Biochemist: How does this 90-residue minibinder sit on its target, Veg protein?

Target sequence: MATVQTLDKIRVSLERHIGKKILLKANKGRKQIITKEGILEKVYPSVFVIKLDDESNGYPRVSYSYSDLLTSNVKLQVFRDQDKLQIS

Starting design: PEFLIQEFVDMFQNAPGMDDGDIIAILRHLFEKMGTERGMEMVKRELERRLKDPDLSPQQKRHLNVALENHDKLKDEVLKEVAEEAAANQ

Co-folded model of the target and the binder:
């Protein structure tokens, strides 16, 4: 099944970036886009979990499915040392 | 709809070493995708169905129970958010 194989490729690609800082952009519906920074904490068979930098909200972890990446409802950018200087 | 529930509950049951905080975050995400109380109750029924399996490992039982124990609280939180969004659109 091509769709399952595509999702597995996304999962495997993300596994290489566990522990890295990421920039998350997510479509929350009603044309609202949220932008958050965090750490790619865990990768599971169907979803990944990001630990958010902003702990003050009492909502320290968010999860998205790999299909959300495939459909572009969520976009991730992995930070490199140089990219950290460019984000601000 | 029912495929999405099976996919998430399969993951709760079978993913090794799933942290309680991750289970809660993932369940909240599932509820946000479903958006309706009926869909969230279907998740509860599936969790209860899975917990009847005598062959579950202690870890599998723990994962499913963490999801079930947090189900109603997360449902109430997500439904409140949906209602607030609906009111804001009026």
């Amino acid at each position: 099944m091509a769709t399952v194989q595509t999702l597995d490729k996304i999962r495997v690609s993300l596994e290489r970036h566990i522990g890295k800082k990421i920039l998350l952009k997510a479509n929350k519906g009603r044309k609202q886009i949220i932008t958050k920074e965090g750490i790619l904490e865990k990768v599971y068979p169907s979803v990944f979990v990001i630990k958010l930098d902003d702990e003050s909200n009492g909502y320290p972890r968010v999860s998205y499915s790999y299909s959300d990446l495939l459909t572009s409802n969520v976009k991730l950018q992995v930070f490199r040392d140089q990219d950290k200087l460019q984000i601000s | 709809p029912e495929f999405l529930i099976q996919e998430f509950v399969d993951m709760f049951q079978n993913a090794p070493g799933m942290d309680d905080g991750d289970i809660i975050a993932i369940l909240r995400h599932l509820f946000e995708k479903m958006g309706t109380e009926r869909g969230m109750e279907m998740v509860k029924r599936e969790l209860e169905r899975r917990l009847k399996d005598p062959d579950l490992s202690p870890q599998q039982k723990r994962h499913l129970n963490v999801a079930l124990e947090n189900h109603d609280k997360l449902k109430d939180e997500v439904l409140k958010e949906v209602a607030e969004e609906a009111a804001a659109n009026q």

Structural biologist: Its helix 2 lies across the target's strands, with I26 against target Y44, V47, V49 and S63. On either side, binder D22 and K33 pair with target R61 and D68, respectively, while helix 1 covers target P45 to V47. All structures and effects here come from comparing computed models of the interface, not from measurement.

Biochemist: What happens to binding with the binder mutations K52→A + N65→E + V82→I?

Structural biologist: It is predicted to go up, and this candidate becomes the parent sequence, the basis for further mutations and comparisons. These positions in helices 3 and 4 make no stable target contact before or after, and binder H29 loses a hydrogen bond to target D68, so the contacts don't explain the gain.

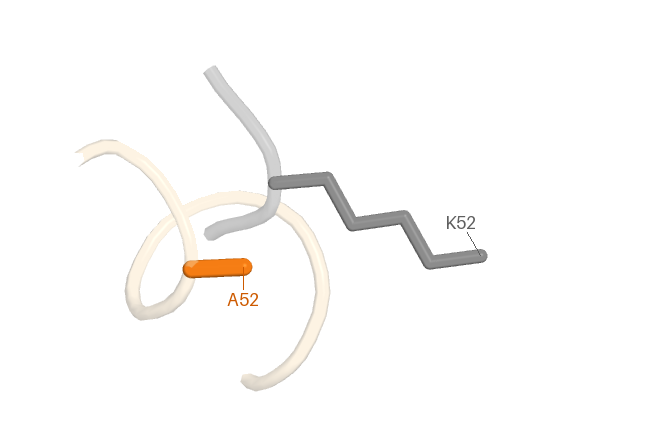
K52→A has the old side chain in gray and the new in orange, with no target residue (blue in these close-ups) near enough to draw. Throughout, dashed lines are the polar contacts of just the one model drawn; only those that persist from model to model count as bonds in the text.

Biochemist: Does D10→T + G17→E + D76→A tend to improve or spoil binding?

Structural biologist: It is predicted to spoil it, so the parent sequence stays. Binder loop position 17 loses its backbone hydrogen bond to target K42, and some packing on target Y44, V47 and V49 disappears. A new salt bridge from binder E32 to target K28 apparently cannot compensate. Positions 10 and 76 stay off the interface.

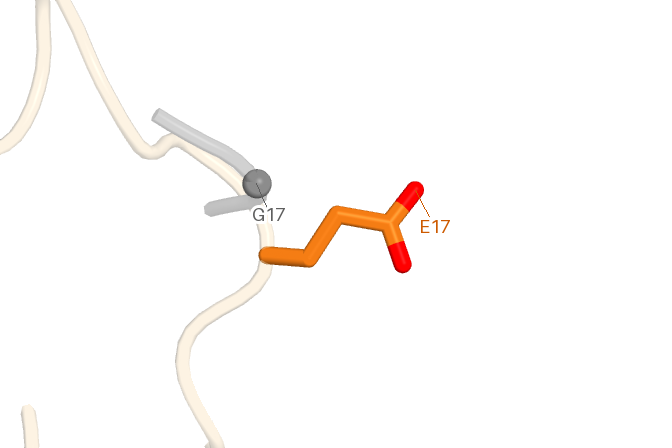
G17→E is shown with the old binder laid onto the new pose and no target residue nearby.

Biochemist: Is F8→I + P16→V + H29→L + K33→N going to bind worse?

Structural biologist: Yes, far worse in the model, which finds no reliable placement. Binder H29 hydrogen-bonds to the backbone of target S63 and S65, which leucine's side chain cannot do, and asparagine lacks K33's charge for target D68. Those losses may matter, though binder F8's packing on target V47 could also change.

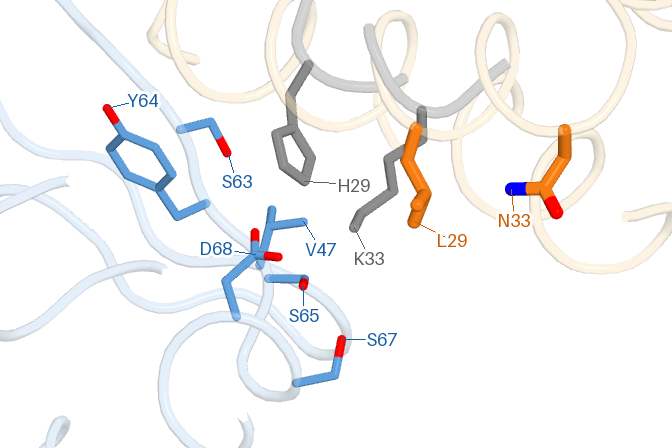
H29→L + K33→N is overlaid on the earlier pose beside target S63, Y64, S65 and D68.

Biochemist: Tighter or looser binding after G17→E + K73→R?

Structural biologist: Looser, by prediction. Position 73 has no stable contact, but position 17's bond to target K42 goes again and the pose shifts. Despite new hydrogen bonds elsewhere, binder F8 leaves target V47 and binder A15 leaves target Y44. Losing a flexible glycine may reshape the loop, but neither mutation is isolated.

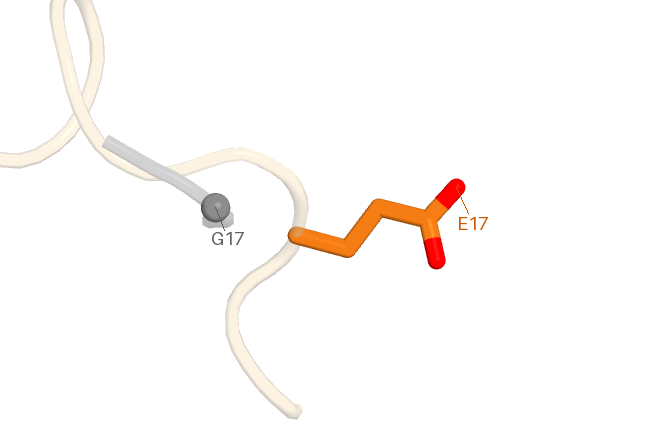
G17→E appears with the old binder superimposed on the new pose and no target residue in range.

Biochemist: What happens to binding in the E7→K + G21→N candidate?

Structural biologist: Predicted binding drops sharply, with no dependable pose. In helix 1, E7 hydrogen-bonds to target S46, and lysine cannot take over its role as an acceptor. Binder G21 only grazes target R61, and asparagine's effect there is unclear.

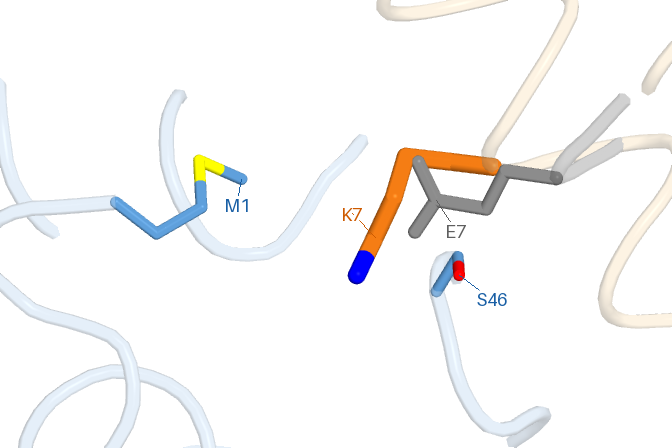
E7→K is shown with target M1 and S46.

Biochemist: Does M18→V + G21→Q + A25→V + I26→M improve or spoil binding?

Structural biologist: It is expected to spoil it badly, leaving the pose unresolved. Binder M18 rests on target Y44, binder A25 on target R61 and V62, and binder I26 on target Y44, V47 and V49. Their replacements remain hydrophobic, which suggests that shape matters here too.

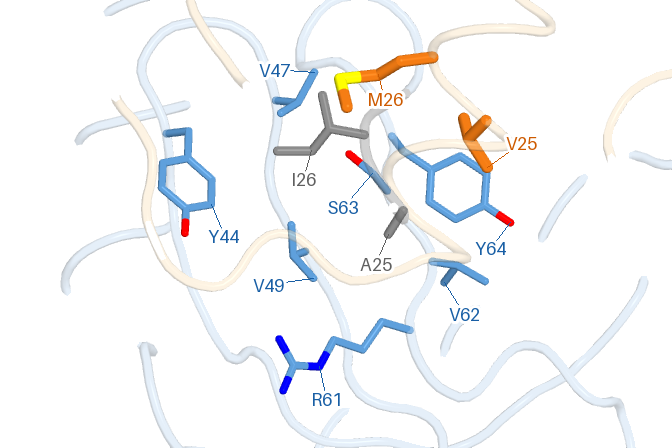
I26→M + A25→V is laid onto the earlier pose near target Y44, V47, V49, R61 and V62.

Biochemist: Will A15→V + D19→Y + D22→F + E77→M bind worse?

Structural biologist: Yes, much worse as computed, with no convincing complex. Binder D19 and D22 both form salt bridges with target R61, and D22 hydrogen-bonds to target Y44. Aromatic rings remove those charges and add bulk, while methionine gives up binder E77's hydrogen bond to target Y59. Any of these could contribute.

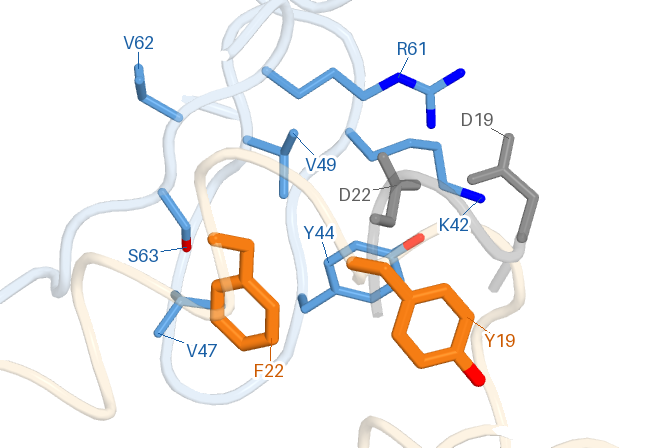
D22→F + D19→Y is overlaid on the earlier pose with target K42, Y44, V49 and R61.

Biochemist: Tighter or looser after P16→L + K33→E + E81→M + E85→D?

Structural biologist: Far looser in the prediction, and the placement is uncertain. Glutamate at binder position 33 would face target D68, plausibly turning attraction into repulsion. The other mutated positions touch the target lightly at most, though indirect effects remain possible.

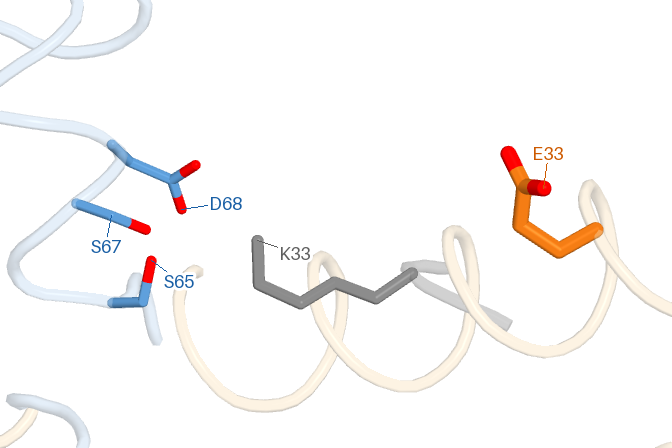
K33→E is laid onto the earlier pose beside target S65, S67 and D68.

Biochemist: What does E7→Q + I26→Y do to binding?

Structural biologist: Modelled binding falls steeply, without a trustworthy pose. Tyrosine may be too large for I26's place against target Y44, V47 and V49. Glutamine could still hydrogen-bond to target S46, but perhaps less strongly than charged E7.

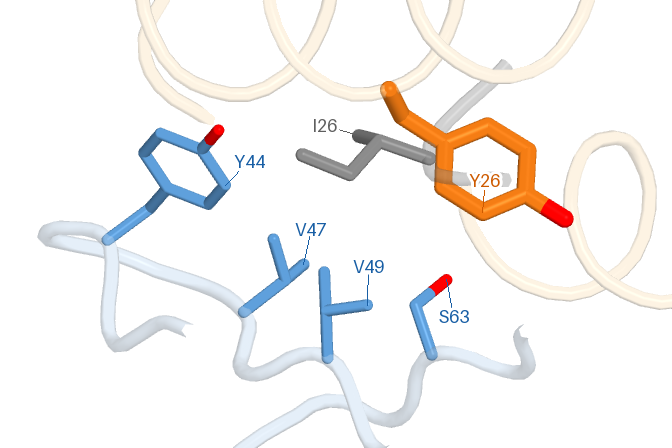
I26→Y is shown among target Y44, V47, V49 and S63.

Biochemist: Does M18→I + R28→K + E85→A help or harm binding?

Structural biologist: It is predicted to harm it greatly, and no clear arrangement emerges. Binder R28 lies against target Y59 and hydrogen-bonds to it. Lysine keeps the charge but lacks arginine's flat end, and branched isoleucine may fit target Y44 less well than flexible M18. Binder E85 only brushes target K28.

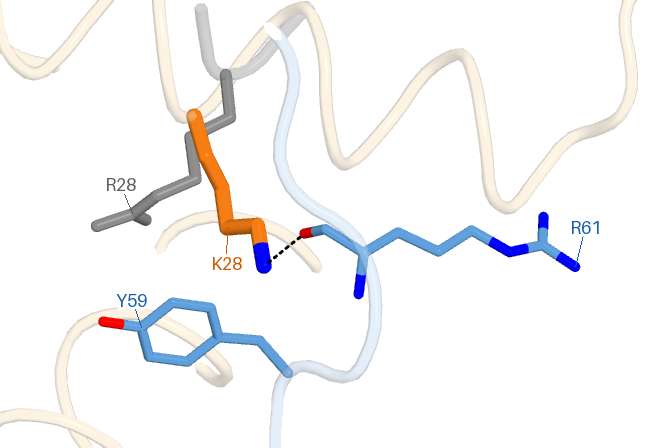
R28→K is shown beside target Y59 and R61.

Biochemist: Is A15→D + H29→L + A88→E going to bind worse?

Structural biologist: Yes, the model says worse. Binder L29 still packs against target Y64 but loses histidine's bonds to the target backbone at S63 and S65. Binder D15 hardly reaches target Y44, and binder F8 and M11 stop packing against target V47. New contacts, including binder E88 on target N57, seem insufficient.

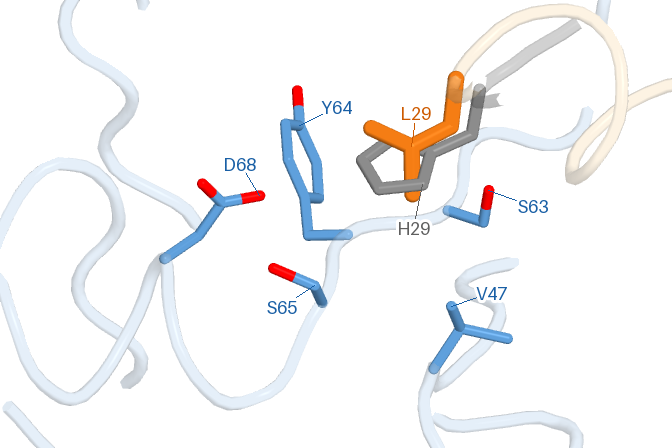
H29→L appears with target V47, S63, Y64, S65 and D68.

Biochemist: Tighter or looser with E7→S + M18→V + H29→Q?

Structural biologist: Much looser, as modelled, with no settled pose. Serine and valine are shorter than the residues they replace and may fall short of target S46 and Y44. Glutamine is polar but may not reproduce the fit of histidine's ring along target S63 to S65.

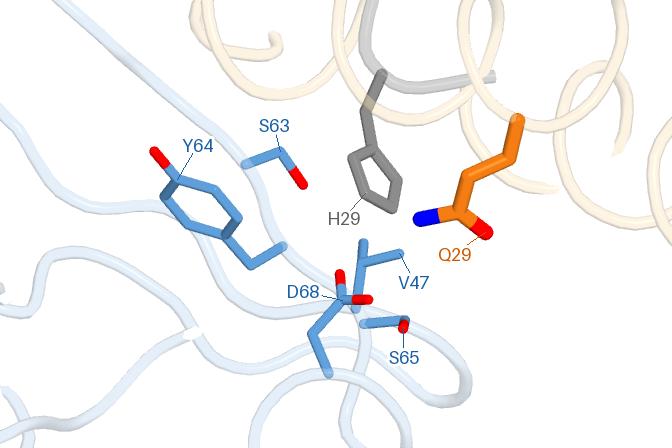
H29→Q is overlaid on the earlier pose near target S63, Y64 and S65.

Biochemist: What happens to binding with K33→N + A88→L + Q90→W?

Structural biologist: It is expected to go far down, and the binder cannot be placed reliably. Losing the salt bridge to target D68 is a plausible cause. The other mutations add hydrophobic bulk at the binder's C-terminal end, where positions 88 and 90 scarcely engage the target.

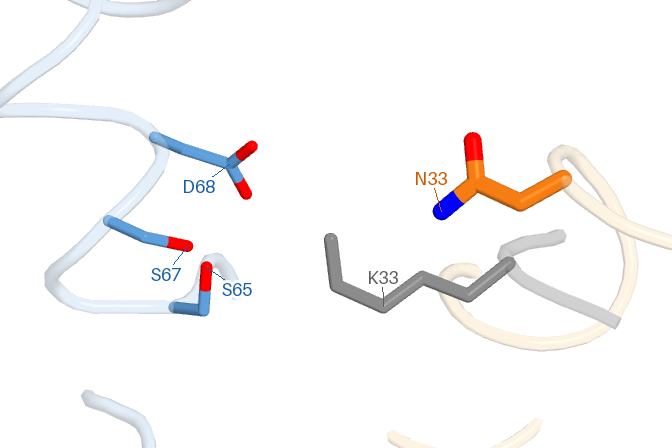
K33→N is shown with target S65, S67 and D68.

Biochemist: Does E7→A + E77→H tend to improve or spoil binding?

Structural biologist: It spoils predicted binding severely, leaving the pose in doubt. Alanine cannot keep E7's hydrogen bond to target S46, and histidine may disturb the one from helix 4 to target Y59. Their shares cannot be separated.

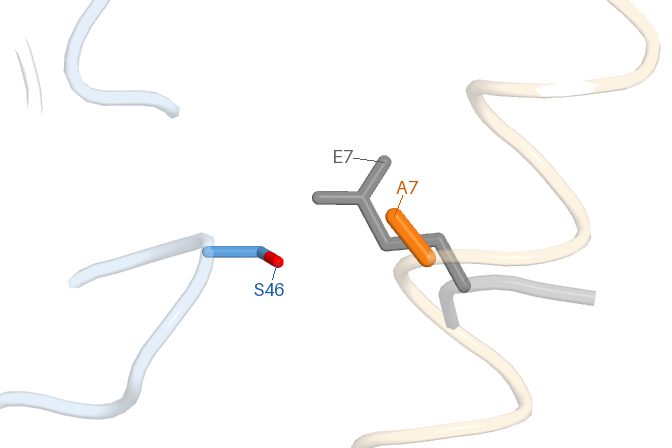
E7→A is shown next to target S46.

Biochemist: Will G17→V + M18→F + I26→F + K33→E bind worse?

Structural biologist: Yes, far worse by prediction, with no credible placement. The phenylalanines may crowd the patch around target Y44, valine restricts the loop near target K42, and glutamate again puts a like charge opposite target D68.

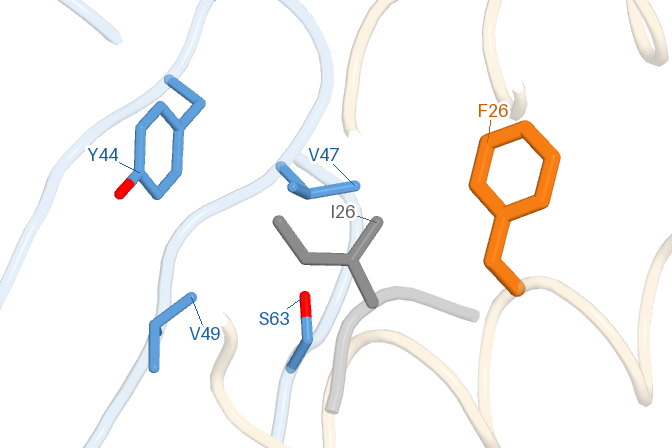
I26→F is laid onto the earlier pose among target Y44, V47, V49 and S63.

Biochemist: Tighter or looser after F8→I + A15→S + G17→E + E32→Q?

Structural biologist: Tighter in the model, so this becomes the parent sequence. Binder E17 gives up the backbone bond to target K42 but joins S15 against target Y44. Binder I8 only grazes target V47, and Q32 makes no lasting contact. Target Y59 gains packing from binder L74 and loses its hydrogen bond to binder R28. Since G17→E and F8→I also occur in poorer candidates, their effects may depend on the accompanying mutations.

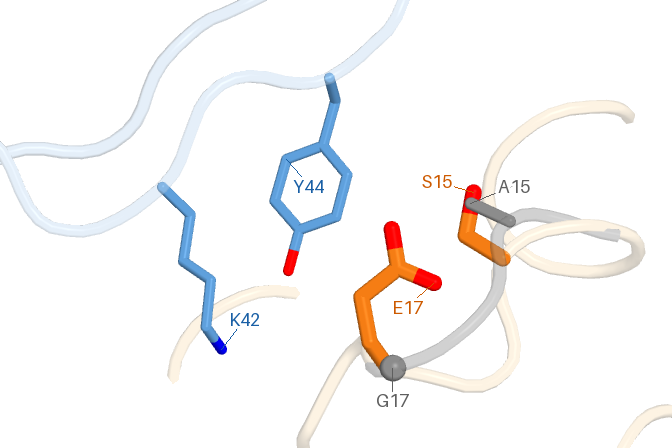
G17→E + A15→S is shown with target K42 and Y44.

Biochemist: What happens to binding with M18→S + G21→Q + R28→Y + L74→F?

Structural biologist: Computed binding goes far down. Binder Q21 gains packing and a hydrogen bond with target R61, but binder positions 17 and 18 leave target Y44, and positions 28, 74 and 77 lose their interactions with target Y59. The losses at both tyrosines probably outweigh the gain.

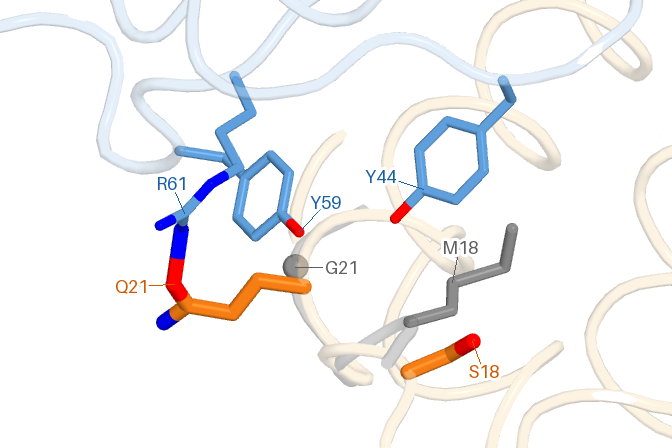
G21→Q + M18→S appears with target Y44, Y59 and R61.

Biochemist: Does D19→E + D22→N + L74→I + E85→D improve or spoil binding?

Structural biologist: It is predicted to spoil it badly, with no reliable pose. Binder D22 now bridges to both target K42 and R61, which neutral asparagine cannot do. Lengthening D19 and reshaping L74 may also upset their contacts with target R61 and Y59.

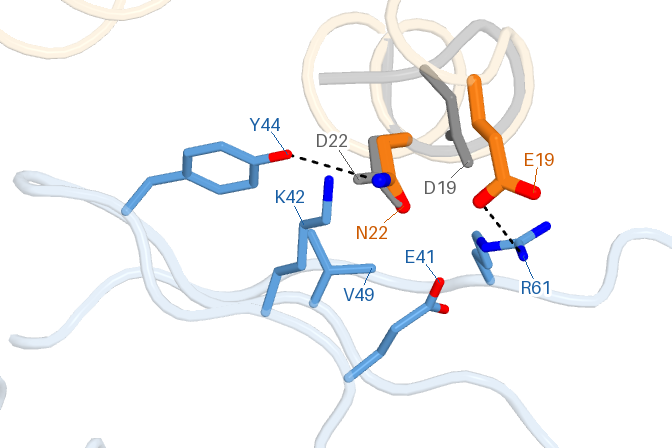
D22→N + D19→E is shown near target E41, K42, Y44, V49 and R61.

Biochemist: Is G21→D + R28→M going to bind worse?

Structural biologist: No, better in the prediction, and both mutations are kept. Binder D21 packs against target R61, where its negative charge may help, although no salt bridge appears. Methionine preserves the packing on target Y59, a ring suited to a hydrophobic neighbor, and binder N89 gains contact with target R30. Neither mutation can be credited alone.

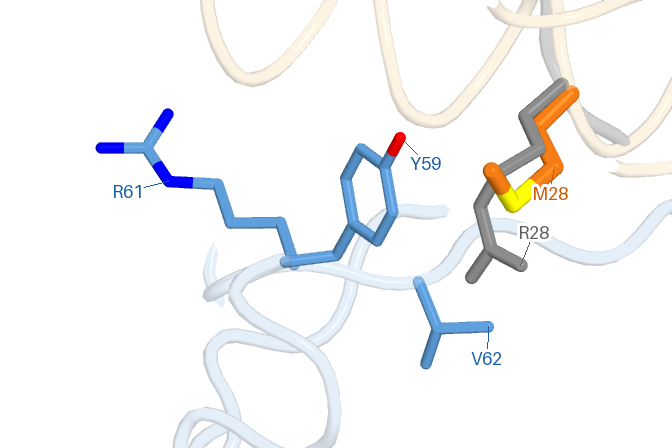
R28→M is shown beside target Y59, R61 and V62.

Biochemist: Which design is best overall?

Structural biologist: That last candidate, predicted to bind far better than the start. It carries K52→A + N65→E + V82→I, then F8→I + A15→S + G17→E + E32→Q, then G21→D + R28→M.

Final design: PEFLIQEIVDMFQNSPEMDDDDIIAILMHLFQKMGTERGMEMVKRELERRLADPDLSPQQKRHLEVALENHDKLKDEVLKEIAEEAAANQ

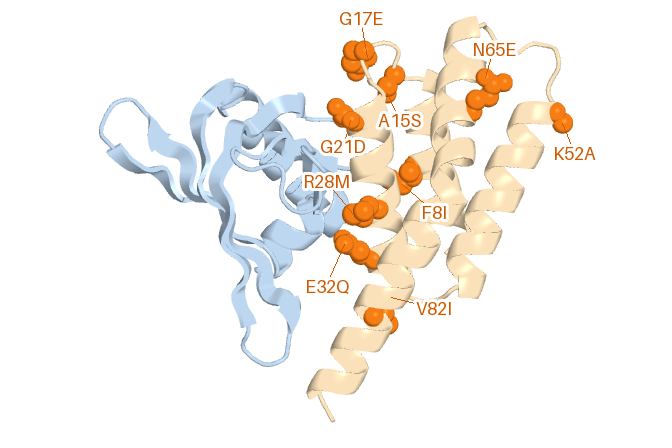
The final complex has the target in pale blue and the binder in pale orange, with side chains that differ from the start as orange spheres.

Biochemist: So what does this target want from a binder?

Structural biologist: The predictions favor well-fitted hydrophobic side chains at binder M11, M18 and I26 over the patch formed by target Y44, V47 and V49, with a small A25 beside target V62. They favor aspartates at binder positions 19, 21 and 22 around target R61, and a positive K33 opposite target D68. Binder E7 and H29 supply hydrogen bonds to target S46 and the backbone of target S63 and S65, while binder M28, L74 and E77 surround target Y59.

They disfavor aromatic bulk at binder positions 22 and 26, removing or reversing the charges at 7, 22 and 33, and replacing M18 or H29. Because every candidate combines mutations, each of these preferences remains an inference.